# Substitutions in a nanobody designed against 4-diphosphocytidyl-2C-methyl-D-erythritol synthase

The target is 4-diphosphocytidyl-2C-methyl-D-erythritol synthase from Cytophagales, possibly one domain of the full protein.

Target sequence: MKVCALLLAAGASSRLGRPKQLLEKEGRSLLQLSIETALVAELDPVFVVLGAREAEIRAQIRQQPVQLIYNPDWQEGIGSSIREGIKHIMEAGSYSAVVIMLCDQLLISAAHLQSLVKAYQQQQIPVVATSYQDQAGVPALFDQSFFPHLKQLSGDTGARKLISQHRDKVQLIQYEAAGVDIDTAEDALRAGLT

Starting nanobody: QVQLVESGGGLVQAGGSLRLSCAASGFTVSLNRMYWYRQAPGKEREWVAAIDAKYDRTEYADSVKGRFTISRDNAKNTVYLQMNSLKPEDTAVYYCYVIINGRYWGQGTQVTVSA

Predicted structure:
Amino acid sequence: MKVCALLLAAGASSRLGRPKQLLEKEGRSLLQLSIETALVAELDPVFVVLGAREAEIRAQIRQQPVQLIYNPDWQEGIGSSIREGIKHIMEAGSYSAVVIMLCDQLLISAAHLQSLVKAYQQQQIPVVATSYQDQAGVPALFDQSFFPHLKQLSGDTGARKLISQHRDKVQLIQYEAAGVDIDTAEDALRAGLT
Amino acid sequence: QVQLVESGGGLVQAGGSLRLSCAASGFTVSLNRMYWYRQAPGKEREWVAAIDAKYDRTEYADSVKGRFTISRDNAKNTVYLQMNSLKPEDTAVYYCYVIINGRYWGQGTQVTVSA
Repeated sequence: MKVCALLLAAGASSRLGRPKQLLEKEGRSLLQLSIETALVAELDPVFVVLGAREAEIRAQIRQQPVQLIYNPDWQEGIGSSIREGIKHIMEAGSYSAVVIMLCDQLLISAAHLQSLVKAYQQQQIPVVATSYQDQAGVPALFDQSFFPHLKQLSGDTGARKLISQHRDKVQLIQYEAAGVDIDTAEDALRAGLT
Repeated sequence: QVQLVESGGGLVQAGGSLRLSCAASGFTVSLNRMYWYRQAPGKEREWVAAIDAKYDRTEYADSVKGRFTISRDNAKNTVYLQMNSLKPEDTAVYYCYVIINGRYWGQGTQVTVSA
């Protein structure tokens, strides 16, 4: 059984005014920390989707043990990044499932990611999503049976809509810390990021 | 079954050139990020270069930048490392590496650069 990660890092960070992927905590960028969390969770390989300012971000992670996907349509929205990521994953190998995750959820732990995989293996349910503040979203595990659905995403439509449309096929794991994300300069300051 | 087989190493004088090859089987080179690493005697294995899937974007360790070039031949499912302006400190066993549904190393090929 092979579960990979799709780490979405293609956005422009318009509200922050600078690339959130490169914000640092104690000398490590948010993107570097997110990659490490996925690797410690034994998600392998980690596929990182880049878009806005990809050359600068790519250089920072150049020796990390990841697969890199460039989404030339990143301006379309997060749905295009999921689509391009899933297309690549389907071409690159045979994977049972993918965990879709963002780089701006600083408090996501490797143990939480592992709990998604464990639930998938034990319950044979095709989607395992994170629940917080009465919402369901990412990080979320999708079985390969959902790759056709993910490949059809476009525009600003993310994984959350797909999860809500298939609620009878979704298991939730509650993890309130997933509600903490970095969108503004105030968020970054509060989290100790520079 | 994933396999990586390096070749092209040997003895060369400082300032010389070598081209290493990594023949891959069990997966498609053009759809996976490929790496070269090296290990000098008594030292830990260190990253040298990487080439990305599809778009042929490349990255290099600072110590080899401008002298080494990673490339691939999709028809032969092979990755190359062209090494120019070789220095004695480039002496090492060179390894090809990929991460797919596991982490795979080749057997390595010895490069020795004499003063």

The site centers on the target's Q67–Y70 strand and the R62–V66 loop before it, flanked by helices bearing E54 and R58, and E84, H88 and E91. Both chains are numbered sequentially, without an antibody numbering scheme. All structures and outcomes here are computed predictions, which real binding may not follow.

Each candidate is compared with the parent, the best design so far. Substitutions always refer to the nanobody.

## R33F

R33F is predicted to be very harmful. In the parent, R33 of CDR1 lies against target Q67 and L68, hydrogen-bonds to the backbone of R62, and bonds through its own main chain to Q67. Phenylalanine has no side-chain donor for the R62 backbone, which may be why the model cannot place this candidate reliably.

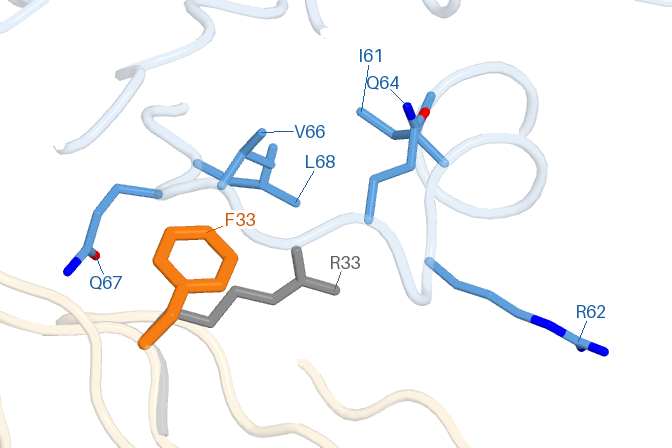
R33F laid onto the parent's pose near target R62, Q67 and L68, with the old side chain gray, the new one orange and target residues blue. Dashes in these pictures mark polar contacts in a single prediction; only those that persist from model to model count as bonds in the text.

## R33K+D52E+R57A

With R33K+D52E+R57A, the nanobody is far less likely to bind, by the model. In the parent's CDR2, D52 forms a salt bridge with target R58, and R57 forms one with target E54. Alanine removes the latter charge, while lysine and glutamate keep their charges but alter their geometry. No dependable pose emerges, and the separate effects are unknown.

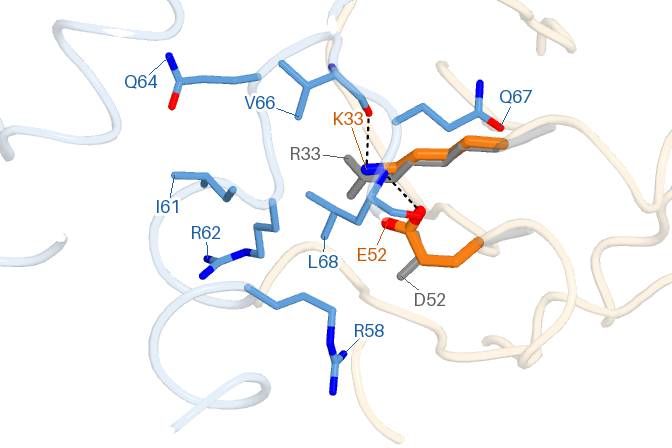
R33K and D52E beside target R58, R62, Q67 and L68.

## Y35D

The prediction for Y35D is strongly harmful, leaving the docking uncertain. The parent's Y35, in CDR1, hydrogen-bonds to the backbone of target Q64 and V66. Aspartate is much shorter and brings a negative charge toward backbone carbonyls, a plausible mismatch.

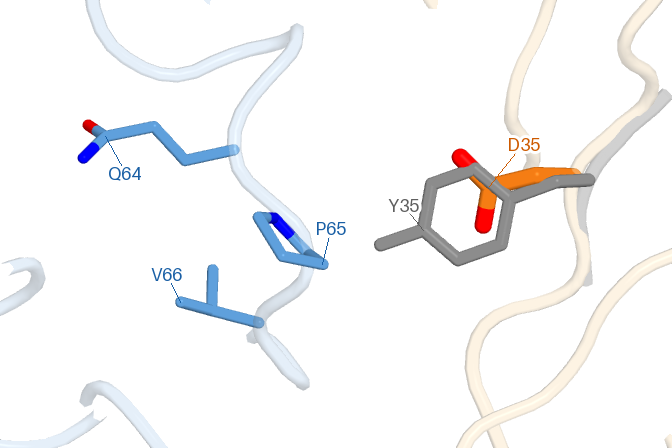
Y35D beside target Q64, P65 and V66.

## R33T+D52I+Y55W

Together, R33T+D52I+Y55W make binding much less likely in the model. Threonine lacks the reach of R33, isoleucine cannot pair with target R58, and tryptophan enlarges the CDR2 ring that rests on target Y70. Any of these could account for the absence of a reliable pose.

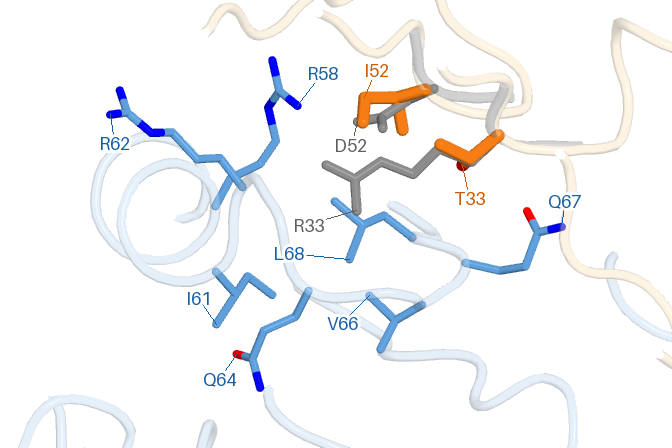
R33T and D52I laid onto the parent's pose near target R58, R62 and L68.

## N32K

N32K is expected to do severe harm. The parent's N32, in CDR1, hydrogen-bonds to target Q67. A long, charged lysine may fit poorly where a compact amide sits, although the model offers no settled complex in which to check this.

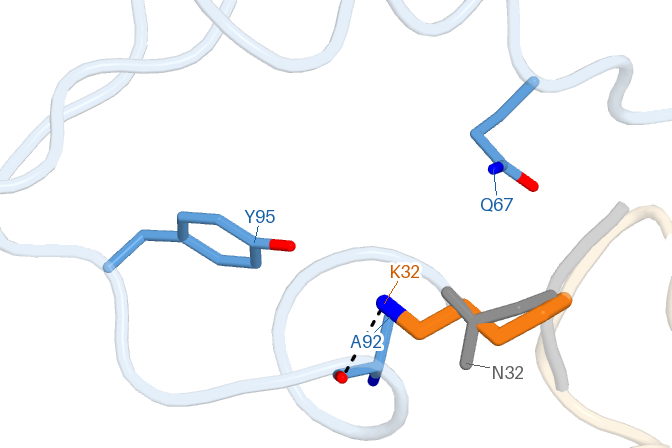
N32K beside target Q67, A92 and Y95.

## N32H+R33Y+E59W

The model rates N32H+R33Y+E59W as far less likely to bind. Rings replace both CDR1 residues that bond to target Q67. In CDR2, tryptophan removes the salt bridge from E59 to target R58 and adds bulk beside R62. The pose becomes uncertain, with no single substitution identifiable as the cause.

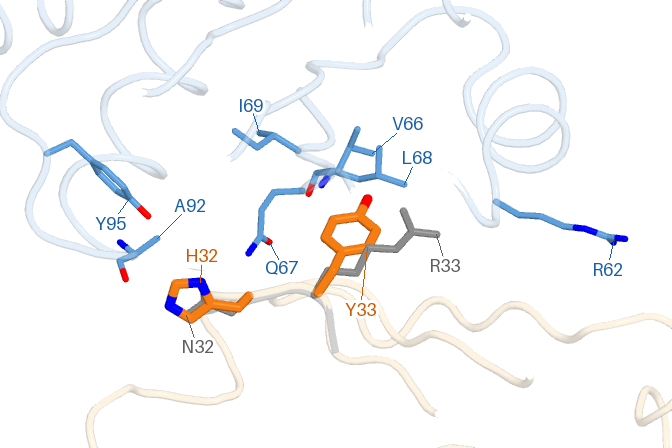
R33Y and N32H laid onto the parent's pose near target R62, Q67 and A92.

## D52G

On its own, D52G is predicted to be highly harmful, and no convincing complex forms. Glycine gives up the salt bridge to target R58 and the packing against L68. It may also loosen CDR2.

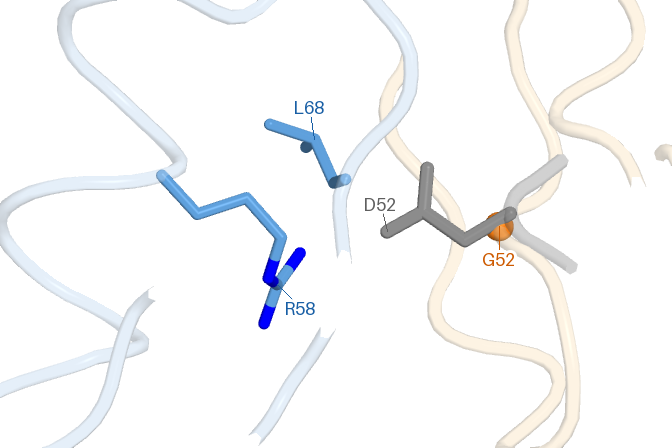
D52G beside target R58 and L68.

## N32Y+R33V+R57I

A candidate carrying N32Y+R33V+R57I is much less likely to bind, by the model, which finds no trustworthy placement. Tyrosine adds bulk near target Q67, while valine and isoleucine cannot supply the arginines' polar links to the target's R62 backbone and E54. The result fits a need for polar groups here without showing which matters most.

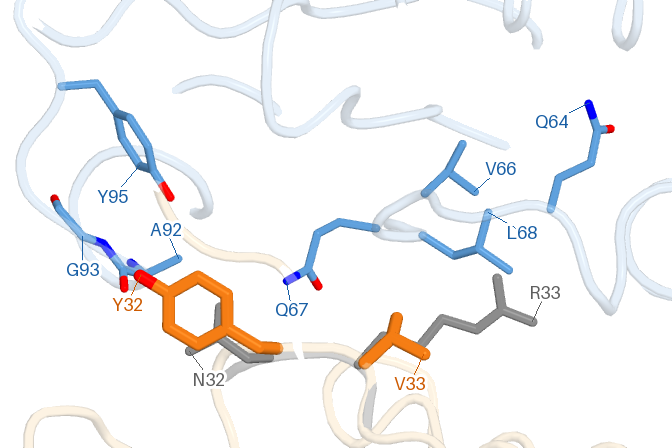
R33V and N32Y laid onto the parent's pose near target Q67, L68 and A92.

## Y55V

Y55V is predicted to be harmful, though less drastically. The parent's tyrosine rests on target Y70, whereas valine makes no consistent contact. Main-chain hydrogen bonds from nanobody L31 to target H88 and from nanobody T58 to target R58 also disappear, suggesting that the tyrosine helps seat the surrounding loops.

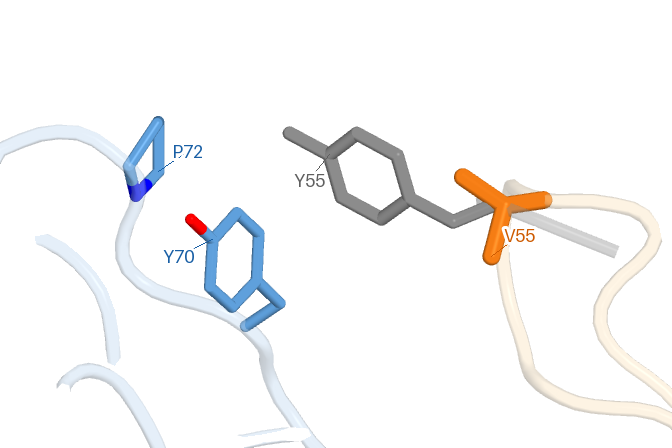
Y55V beside target Y70 and P72.

## D52P

Binding becomes far less likely with D52P, according to the model, and the pose is again unresolved. Proline stiffens the backbone where glycine frees it, yet both fare badly. Their shared loss of the aspartate that pairs with target R58 is the simplest explanation.

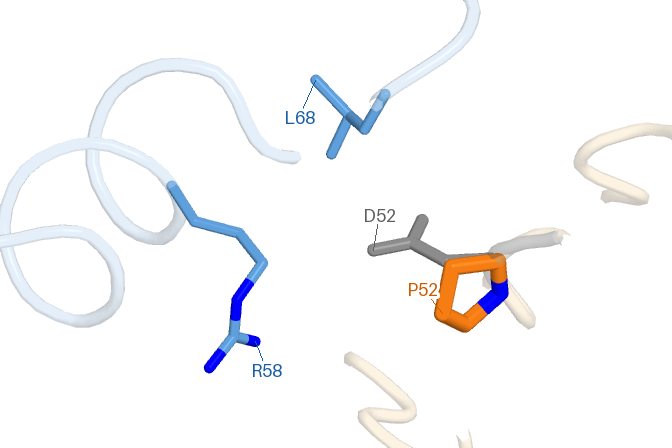
D52P beside target R58 and L68.

## T58W+I99V+N101Q

T58W+I99V+N101Q is predicted to be very helpful. In CDR3, V99 keeps isoleucine's main-chain bond to target Q67 and its packing on P65, but loses P45. The longer Q101 still touches target K2 and now reaches Y95. In CDR2, W58 gives up threonine's main-chain bond to target R58 and has no stable contact.

Elsewhere, nanobody Y37 gains a hydrogen bond to the target's Q63 backbone, K54 gains one to target H88, and Y55 meets target I69. Nanobody R103 loses its salt bridge to D44. The interface appears to resettle, so no one substitution can be credited. All three pass into the new parent.

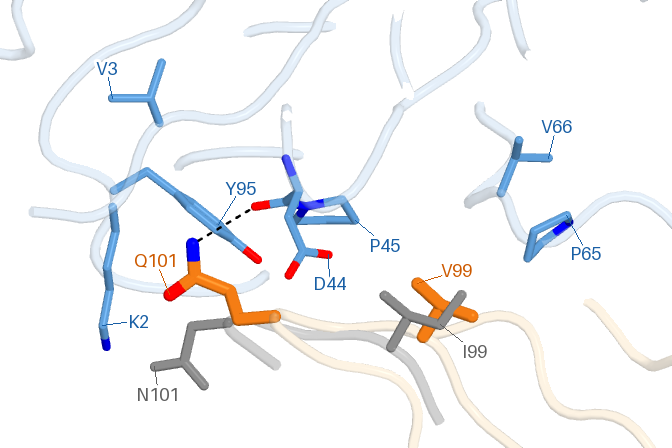
I99V and N101Q beside target K2, P45, P65 and Y95.

## L31F

With L31F, the nanobody is more likely to bind, by the model. Like leucine, this CDR1 phenylalanine lies against target E91 and bonds through its main chain to H88. The differences are nearby: nanobody N32 now touches target A92 and hydrogen-bonds to its backbone, while K54 trades its bond to H88 for a salt bridge with E84. The larger ring may seat the loops better against this helix, and it is carried forward.

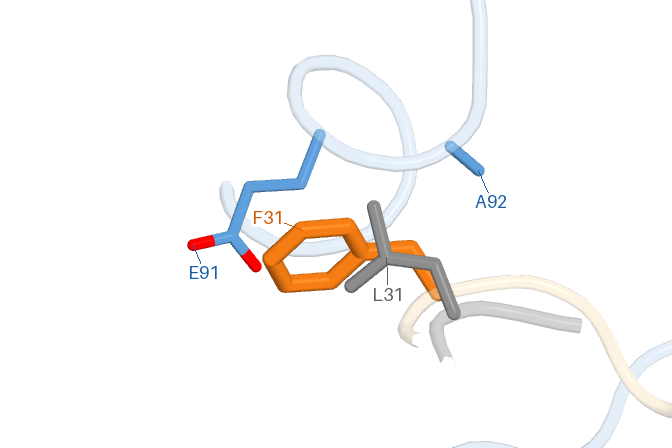
L31F beside target E91 and A92.

## K54T

For K54T, the predicted effect is severely harmful. The parent's K54, in CDR2, forms salt bridges with target E84 and E91, whereas the short, neutral threonine only hydrogen-bonds to H88. Nanobody Y55 also loses its hold on H88, and R57 its packing on target R58. A long, positive side chain seems to anchor CDR2 at this acidic patch.

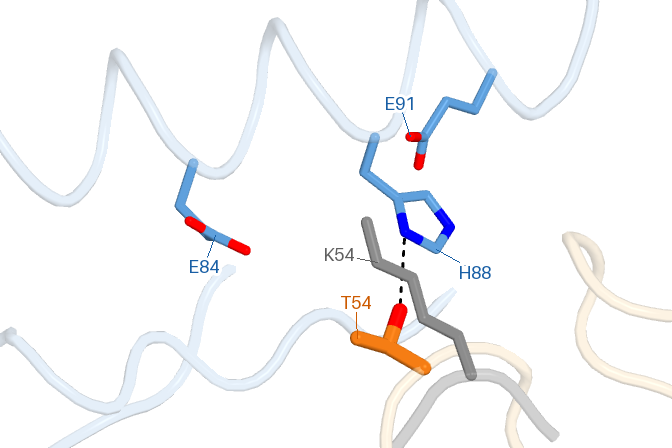
K54T beside target E84, H88 and E91.

## Y55F

Y55F leaves the nanobody far less likely to bind in the model. In the current parent, Y55 packs against target I69, Y70 and H88 and hydrogen-bonds to H88. Phenylalanine keeps Y70 and touches P72, but loses I69 and H88. Taken with Y55V, this suggests that hydrophobic packing is insufficient and that the hydroxyl helps position the ring.

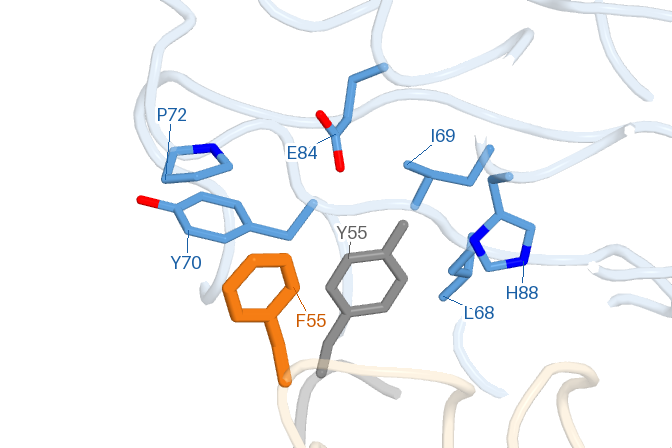
Y55F beside target I69, Y70, P72 and H88.

## Y35H

The model predicts Y35H to be helpful. Histidine gives up tyrosine's hydrogen bonds to the target's Q64 and V66 backbone and only grazes R62 and Q64. Nanobody N32 also loses its bond to target Q67. The contacts do not explain the gain, but these bonds are evidently dispensable in this parent. The earlier harm from Y35D may therefore reflect its charge or missing ring. H35 is retained.

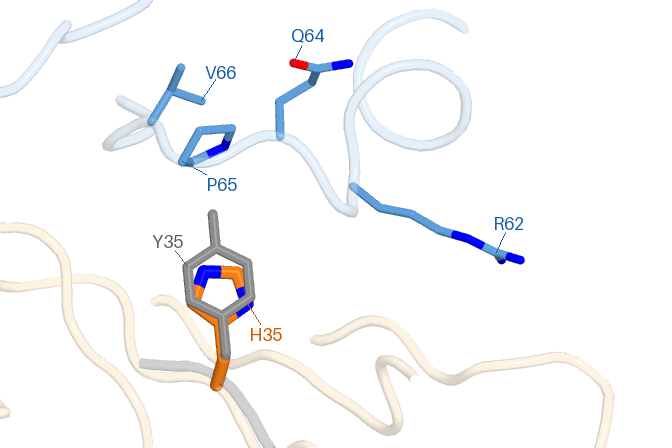
Y35H beside target R62, Q64 and V66.

## The final design

The best design overall carries L31F+Y35H+T58W+I99V+N101Q. By the model, it is far more likely to bind than the starting nanobody, and its interface is predicted with confidence.

Final nanobody: QVQLVESGGGLVQAGGSLRLSCAASGFTVSFNRMHWYRQAPGKEREWVAAIDAKYDRWEYADSVKGRFTISRDNAKNTVYLQMNSLKPEDTAVYYCYVVIQGRYWGQGTQVTVSA

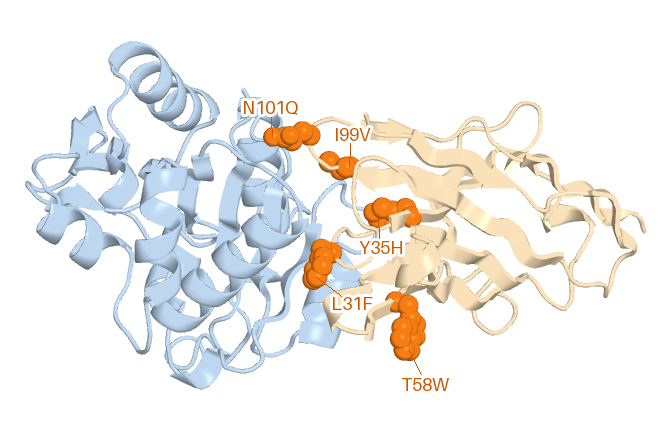
The final complex, with the target pale blue, the nanobody pale orange and side chains that differ from the start as orange spheres.

## What the target wants from a binder

The predictions favor complementary charges in CDR2: aspartate at 52 for target R58, and lysine at 54 for target E84 and E91. Position 55 prefers tyrosine, whose ring and hydroxyl together engage target I69, Y70 and H88. Nanobody R57 and E59 pair with target E54 and R58, although neither is tested alone.

In CDR1, the model favors arginine at 33 to reach the target's R62 backbone, a compact asparagine at 32, phenylalanine at 31 against target E91, and histidine at 35. Valine at 99 and glutamine at 101 fit beside target P65 and Y95, but they and W58 are supported only as a set.

The predictions argue against removing the charges at 33, 52 or 54, introducing lysine at 32 or aspartate at 35, and replacing Y55 with a purely hydrophobic residue.